Side-chain changes in a minibinder against the thioesterase YigI

The target is the bacterial medium/long-chain acyl-CoA thioesterase YigI: MSLTDDFKWVMNAPFLKLLGLEAVGVESGKVVSRLTVREDHHQQNGYVHAGVVGTMADHTAGAASATVMAEGFMPLTIEFKVNLLRPAVGRALVCEAKVLKAGKAVTVAESEVFAEDDNGEHKLVAKATVTLAVVPRR

The starting minibinder: GEYVPIEDDDDADFGEVLAYYDDDGEEHATILGNATRLDPTKGPWLAVVASDNNPNGVILYADTLDEAKALVEAAL

A model of the two together, with the target as the first chain:
């Protein structure tokens, strides 16, 4: 089993490169990701777009899920719910995802998204629960 | 191909869970029962297919197990 190969595959999505989303911490069942906020991440009122926050939460949960799946399998999101708790304002977003339950067919994970201010202080801006299918990777 | 039950306590909330294997023993799909717990507006069966025609995976809801199997086989 190689956490590196499965993890690299999950994090090699072109959309994540477009957003600038990077993994900064990885261990079995847990991934931390980071995104430096750019002007083109913003919605019309100057907050980070909820789509960016939601993508971050979903994908980081998928990456965490990949760390506990058998070799040759990948996560496929069945559904997720995001609670947007505060406006996303800051120089960066940080997402912490962890696996809650890992079956052979389904994994459930949880993501917390934080906004980081200029002083490096974090504030929780979103929380998600993500249900992922365990599917063979092609 | 063959549909084989998956028996795992961590999948038990879905009732019946079946994996589809082709004649070479390769897994291409999973069918989950009790899928209204995920989306109450859709059928109680969920098929997840990762195959040559759907290499990134596809999720399909069905009203019956027979329909779910037909959707799997059409999506291969």
């Amino acid at each position: 089993m190689s956490l590196t190969d499965d993890f690299k595959w999950v994090m090699n999505a072109p959309f994540l490169k477009l957003l600038g989303l990077e993994a900064v911490g990885v261990e079995s069942g847990k991934v931390v990701s980071r995104l430096t906020v750019r002007e083109d991440h913003h919605q019309q009122n100057g907050y980070v777009h909820a789509g960016v926050v939601g993508t971050m939460a979903d994908h980081t949960a998928g990456a965490a899920s990949a760390t506990v799946m058998a070799e040759g399998f990948m996560p496929l999101t069945i559904e997720f719910k995001v609670n947007l708790l505060r406006p996303a304002v800051g120089r960066a977003l940080v997402c912490e995802a962890k696996v809650l339950k890992a079956g052979k067919a389904v994994t459930v994970a949880e993501s917390e998204v934080f906004a980081e201010d200029d002083n490096g202080e974090h504030k929780l801006v979103a929380k998600a629960t993500v249900t992922l299918a365990v599917v063979p990777r092609r | 191909g063959e549909y084989v039950p998956i028996e795992d306590d961590d999948d038990a909330d879905f009732g019946e869970v079946l994996a589809y294997y082709d004649d070479d023993g390769e897994e291409h799909a999973t069918i989950l029962g009790n899928a209204t717990r995920l989306d109450p507006t859709k059928g109680p069966w969920l098929a997840v297919v990762a195959s040559d025609n759907n290499p990134n995976g596809v999720i399909l809801y069905a009203d019956t197990l027979d329909e779910a199997k037909a959707l799997v086989e059409a999506a291969l």

Every structure and outcome here is a computer prediction, and none was measured in a lab.

Mutant 1. The binder received Asp10Glu, Glu26Arg and Glu27Gln. Asp10 had rested against the target's Lys101 and Ala102, Glu27 had touched its Pro136, and Glu26 had no stable partner. Computed binding went up, and this became the baseline. Glu10 also reached the target's Gly103 and hydrogen-bonded to Lys101 through its own backbone. Gln27's backbone bonded to the target's Arg138, as did binder His28, while binder Asp8 bonded to the backbone of target Lys104. Together these bonds may have outweighed putting positive Arg26 near Arg138.

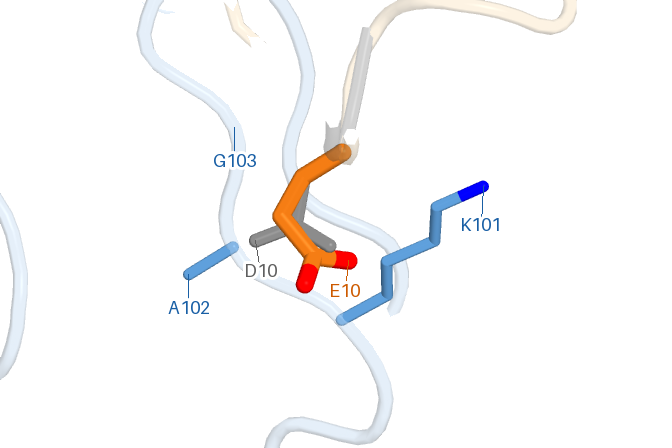
Asp10Glu beside Lys101, Ala102 and Gly103, with the old side chain gray, the new one orange and target residues blue. Only one of the repeated predictions is pictured each time, with dashes for its possible hydrogen bonds; the discussion ignores those that don't recur across predictions.

Mutant 2. This one combined His28Glu, Leu38Tyr and Pro55Gln. His28 had hydrogen-bonded to the target's Arg138, Pro55 had leaned on the same arginine, and Leu38 had touched target Ile78. The modelled interaction got weaker, so the baseline stayed. Tyr38 spread across the target's Ile78, Glu79 and Thr131, but Glu28 hardly met Arg138 despite its opposite charge, and binder Leu46 left Ile78. Those losses may have cost more than the larger ring supplied.

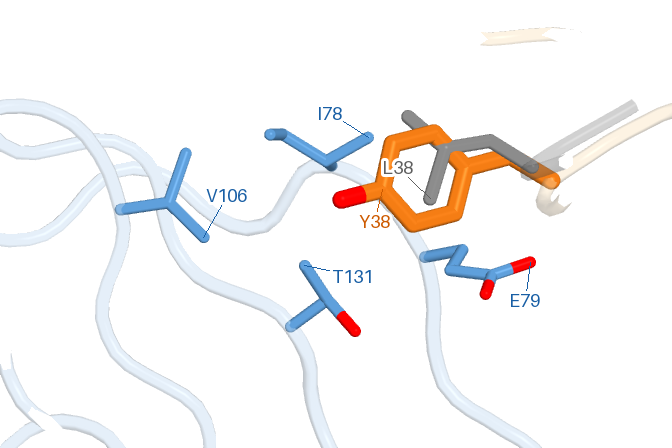
Leu38Tyr with the target's Ile78, Glu79, Val106 and Thr131.

Mutant 3. Ala50Lys and Ile59Leu both fell in binder strands. Ala50 had touched the target's Val135 and bonded through its backbone to Arg138, while Ile59 had covered target Leu76 and Ile78. Predicted binding rose, and both changes were kept. Lys50 stayed on Val135 and hydrogen-bonded to the target backbone at Pro136 and Arg137, whereas Leu59 retained only Ile78. Lysine plausibly suited this spot because its carbon chain can lie on a hydrophobic surface while its amine reaches backbone carbonyls. Binder Arg26, His28 and Pro55 all lost their encounters with Arg138.

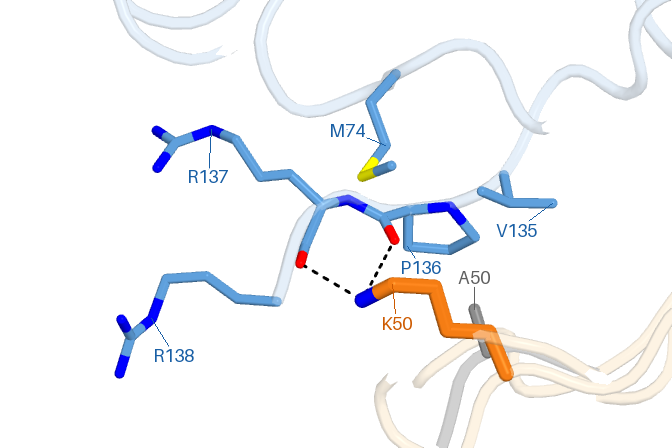
Ala50Lys with the target's Met74, Val135, Pro136, Arg137 and Arg138.

Mutant 4. Asp8Tyr and Asp13Ser replaced two acids in a binder loop. Asp8 had hydrogen-bonded to the backbone of the target's Lys104, and Asp13 had formed a salt bridge with its Lys101. Computed binding went down sharply, and the mutant was discarded. The prediction could no longer place the binder reliably. Removing negative charge opposite these lysines was a likely cause, though the two changes could not be separated.

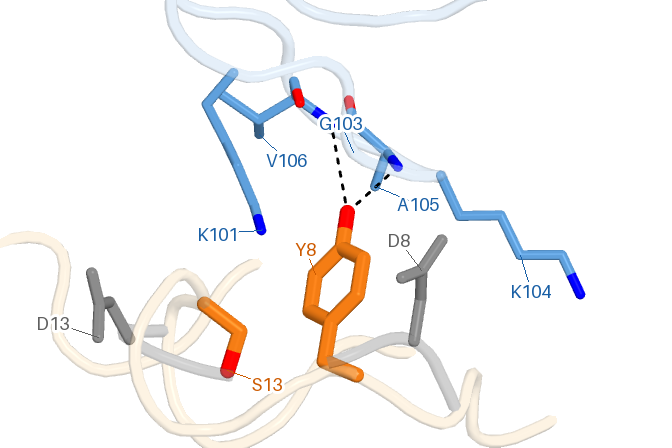
Asp8Tyr and Asp13Ser near the target's Lys101 and Gly103 through Val106.

Mutant 5. The changes were Glu10Trp, Gln27Val and Tyr61Ile. Glu10 had lain along the target's Lys101 to Gly103, Gln27 had touched its Pro136, and Tyr61 had only grazed its Ile78. The modelled interaction became much weaker, and none was kept. With no dependable arrangement of the two chains, there were no new contacts to interpret. A bulky, neutral indole may have been a poor substitute for an acid beside Lys101.

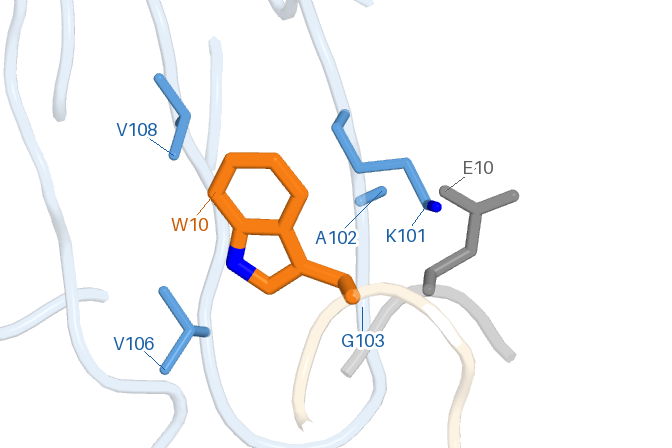
Glu10Trp with the target's Lys101, Ala102, Gly103, Val106 and Val108.

Mutant 6. Tyr21Lys, Val48Ile, Ser51Asn and Asn56Ser went in together. Val48 had sat against the target's Ala133 and Asn56 had brushed its Leu76, while the other two had no lasting contact. Computed binding went up, making this the new baseline. The replacements had the same partners as before, and binder Arg26 drifted back toward target Arg138. Isoleucine's extra carbon might have filled space better, but the contacts did not explain the gain.

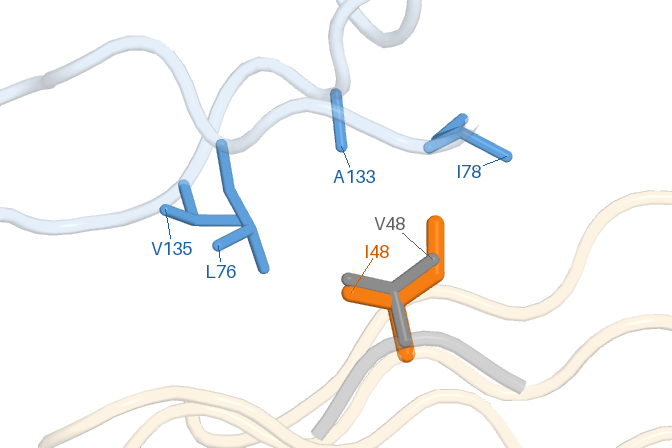
Val48Ile with the target's Leu76, Ile78, Ala133 and Val135.

Mutant 7. Gly33Tyr was made alone, at a binder strand position with no regular target contact. The modelled interaction got stronger, and the change was carried forward. Tyr33 found no steady partner either, but other binder residues shifted. Val17 met the target's Ala105, and both Asn34 and the backbone of Leu38 hydrogen-bonded to its Glu79. Meanwhile Arg26 moved away from target Arg138, Glu10 left Gly103, and Leu32 left Val106. The benefit was probably indirect, perhaps because replacing a flexible glycine steadied the strand and the following loop.

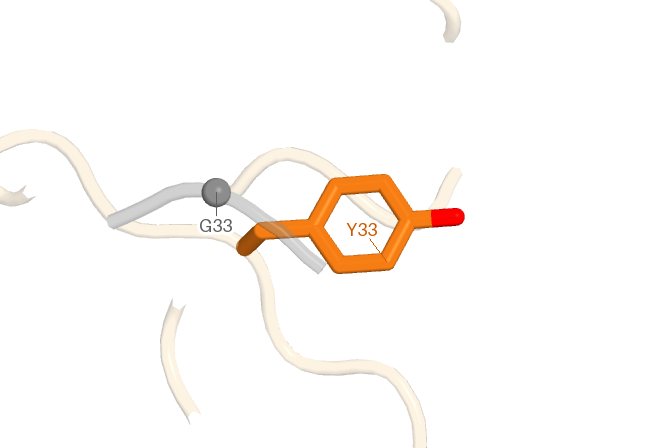
Gly33Tyr, with no target residue near enough to be drawn.

Mutant 8. Here the changes were Phe14Met, Leu38Glu and Lys50Asp. Phe14 had covered the target's Val106 and Thr131, and Leu38 had touched its Glu79 and Phe80. Lys50 had lain on target Met74 and Val135 while bonding to the backbone beyond. Predicted binding fell steeply, leaving the baseline in place. Asp50 gained a salt bridge to target Arg138 but lost the lysine's contacts, Met14 lost Thr131, and Glu38 put an acid against Glu79. The new ion pair apparently could not offset the rest.

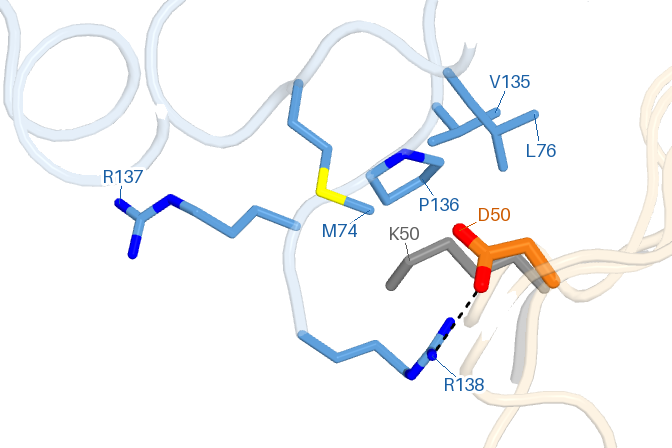
Lys50Asp with the target's Met74, Leu76 and Val135 through Arg138.

Mutant 9. This mutant carried Asp11Glu, Phe14Leu, Gln27Met and Leu59Val. Asp11 had hydrogen-bonded to the target backbone at Lys104, Ala105 and Val106. Phe14 had touched the target's Val106 and Thr131, Gln27 its Pro136, and Leu59 its Ile78. The modelled interaction weakened greatly, and the set was dropped. Glu11 kept the hydrogen bonds and Met27 stayed on Pro136, but Leu14 lost Thr131 and Val59 lost Ile78. Binder residues 6, 11 and 17 all stopped packing against target Ala105, suggesting a looser fit even with the bonds intact.

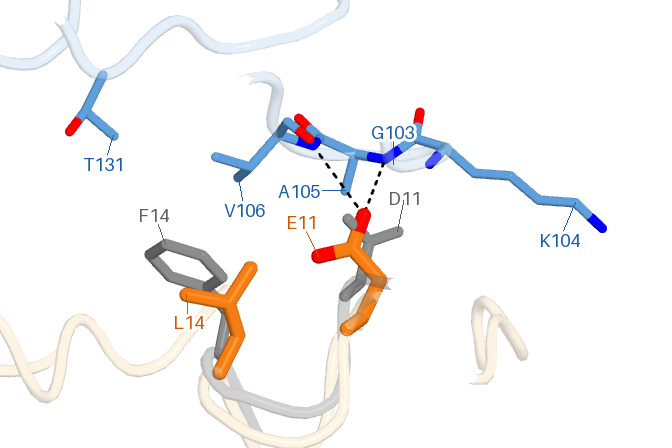
Asp11Glu and Phe14Leu with the target's Gly103 through Val106 and Thr131.

Mutant 10. Ile6Val, Glu10Gln and Asp11Tyr shared one binder loop. Ile6 had touched the target's Lys104 and Ala105, Glu10 its Lys101 and Ala102, and Asp11 the stretch from Gly103 to Val106. Computed binding dropped a long way, so the baseline held. No trustworthy complex emerged. Tyrosine probably could not mimic a small carboxylate accepting hydrogen bonds from backbone amides, and Gln10 removed further negative charge.

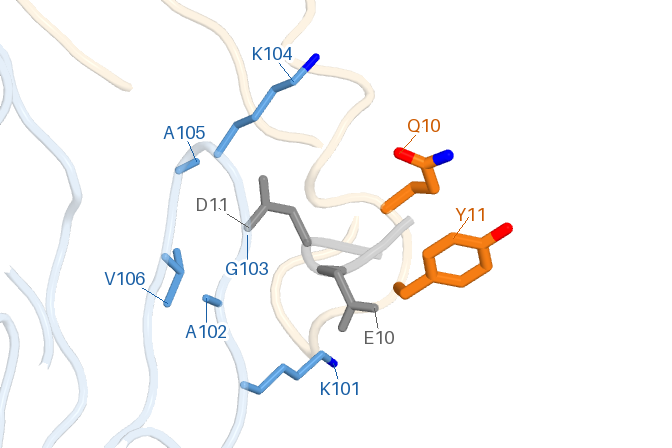
Asp11Tyr and Glu10Gln laid onto the baseline's pose, with the target's Lys101 through Val106.

Mutant 11. Asp8Phe and Glu10Ile came with Asn34Thr and Gly57Ala. The two acids had contacted the target's Lys104 and Lys101, respectively, Asn34 had bonded to its Glu79, and Gly57 had skimmed its Leu76. The modelled interaction was far weaker, and nothing was retained. The binder's position was again uncertain. As in mutants 4, 5 and 10, acids facing the target's lysines had been removed, which pointed to a need for that charge without singling out one residue.

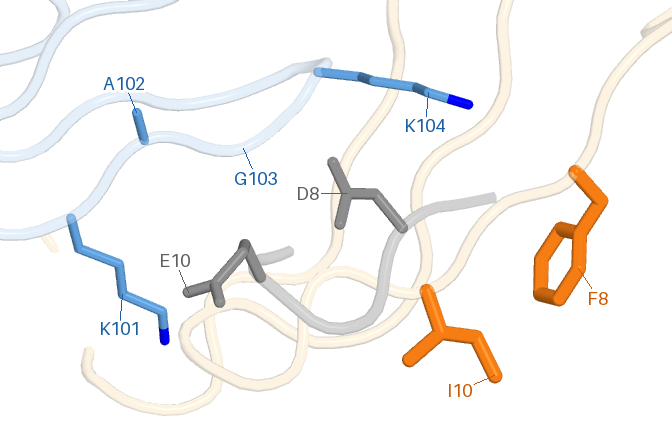
Glu10Ile and Asp8Phe laid onto the baseline's pose, with the target's Lys101 through Lys104.

Mutant 12. Asp11Glu was paired this time with Ile48Leu. Asp11 had gripped the target backbone from Lys104 to Val106, and Ile48 in the current baseline had rested on target Ile78. Computed binding went down heavily, and both were rejected. Glu11 lost its hydrogen bonds and only grazed target Lys101, while Leu48 moved to target Leu76 and Val135. Since Glu11 had made those bonds in mutant 9, the longer acid could evidently reach them, but perhaps held the loop less securely. Leu48 may also have shifted the binder.

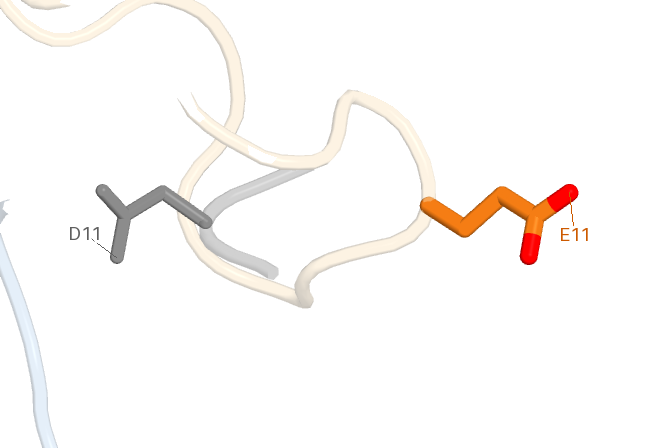
Asp11Glu with the old binder laid onto the new pose, and no target residue near enough to be drawn.

Mutant 13. Ile48Trp and Ser56His enlarged two binder side chains. Ile48 had touched the target's Ile78, and Ser56 had just reached its Leu76. The modelled interaction got much weaker, and the baseline was unchanged. His56 stayed marginal, while Trp48 contacted the target's Ile78, Ala105, Ala133 and Val135. However, binder Ile6 and Val17 lost Ala105, and Gln27 lost target Pro136. The large ring may have gained its contacts by wedging other residues away.

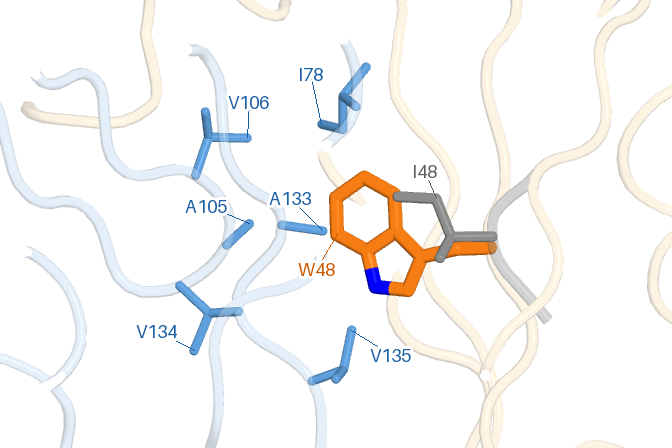
Ile48Trp with the target's Ile78, Ala105, Val106, Ala133, Val134 and Val135.

Mutant 14. Glu10Asp, Asp11Asn and Val17Ala were tried together. Glu10 had touched the target's Lys101 and Ala102, Asp11 had bonded to its backbone at residues 104 to 106, and Val17 had met its Ala105. Predicted binding declined severely, so these were set aside. All three replacements made only faint contact, and binder Asp13 lost its salt bridge to Lys101. Asp10 had been tolerated in the starting design, which made the neutral Asn11 and smaller Ala17 likelier causes.

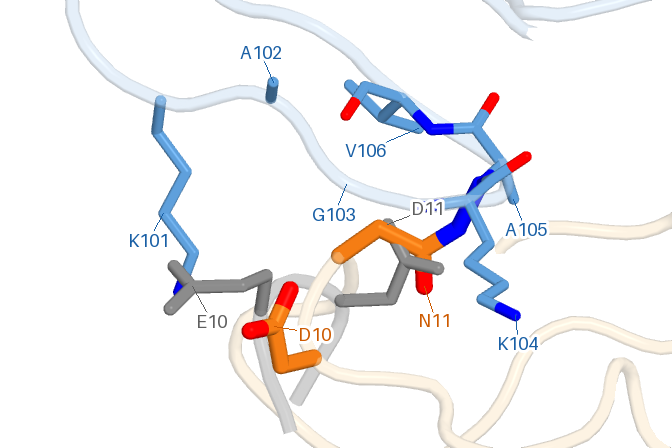
Asp11Asn and Glu10Asp with the target's Lys101 through Val106.

Mutant 15. The binder took Asp13Pro, Gln27Arg, Leu38Val and Leu46His. Asp13 had paired with the target's Lys101, Gln27 had touched its Pro136, Leu38 its Glu79 and Phe80, and Leu46 its Ile78. The modelled interaction lost much of its strength, and the baseline stood. Pro13 packed against target Lys101, Val106 and Val108, and Arg27 bonded to the backbone of target Val134. Those additions seemingly did not cover the losses: the salt bridge disappeared, Val38 missed Phe80, His46 scarcely reached Ile78, and binder Lys50 left target Val135.

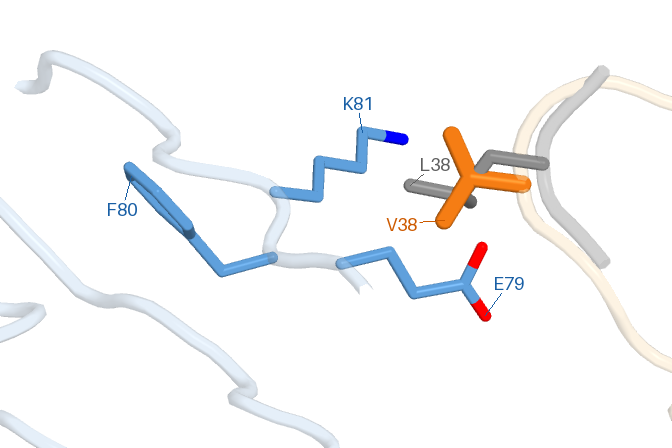
Leu38Val with the target's Glu79, Phe80 and Lys81.

Mutant 16. Val17Lys was a single change to a binder loop residue that had rested on the target's Ala105. Computed binding went down a great deal, and valine was kept. Lys17 still touched Ala105, but binder Glu10 lost target Ala102, and Asp11 lost both its contact with Gly103 and its hydrogen bond to Lys104. A long, positive side chain near the target's lysines probably disturbed the binder's acidic loop.

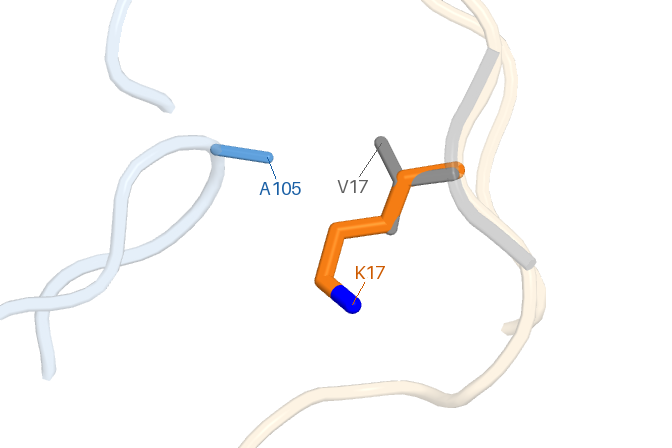
Val17Lys beside the target's Ala105.

The best design was mutant 7, which included the changes from mutants 1, 3 and 6. Its interface was confidently predicted, and its computed binding was far stronger than at the start. Its sequence: GEYVPIEDDEDADFGEVLAYKDDDGRQHATILYNATRLDPTKGPWLAIVKNDNNPSGVLLYADTLDEAKALVEAAL

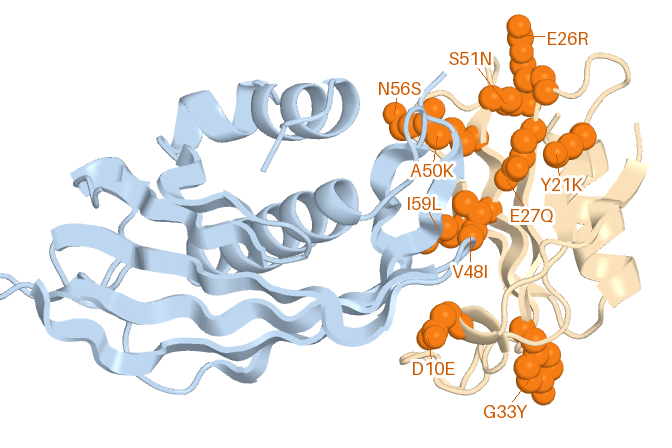
The final complex, with the target pale blue, the binder pale orange and side chains that differ from the start as orange spheres.

The predictions favored an acidic binder loop against the target's Lys101 to Val106: Asp8 at Lys104, Glu10 and Asp13 at Lys101, and a short carboxylate, Asp11, bonding to the backbone. Around it they favored hydrophobic support, with Ile6 and Val17 on target Ala105 and Phe14 across Val106 and Thr131.

On the target's strands, they favored medium aliphatic side chains (binder Leu46, Ile48 and Leu59) around Ile78, with Asn34 and the Leu38 backbone bonding to Glu79. Binder Lys50 suited target Val135 and the backbone beyond it, with Gln27 resting on Pro136. Tyr33 helped in the models without any steady target contact.

The things to avoid, by these predictions, were neutralizing the acidic loop, replacing Asp11, and putting lysine at binder position 17. Tryptophan at 48, aspartate at 50 and smaller residues at 14 also appeared only in mutants with much weaker computed binding. Only Gly33Tyr and Val17Lys were tested alone, so the other preferences remain inferences from grouped changes.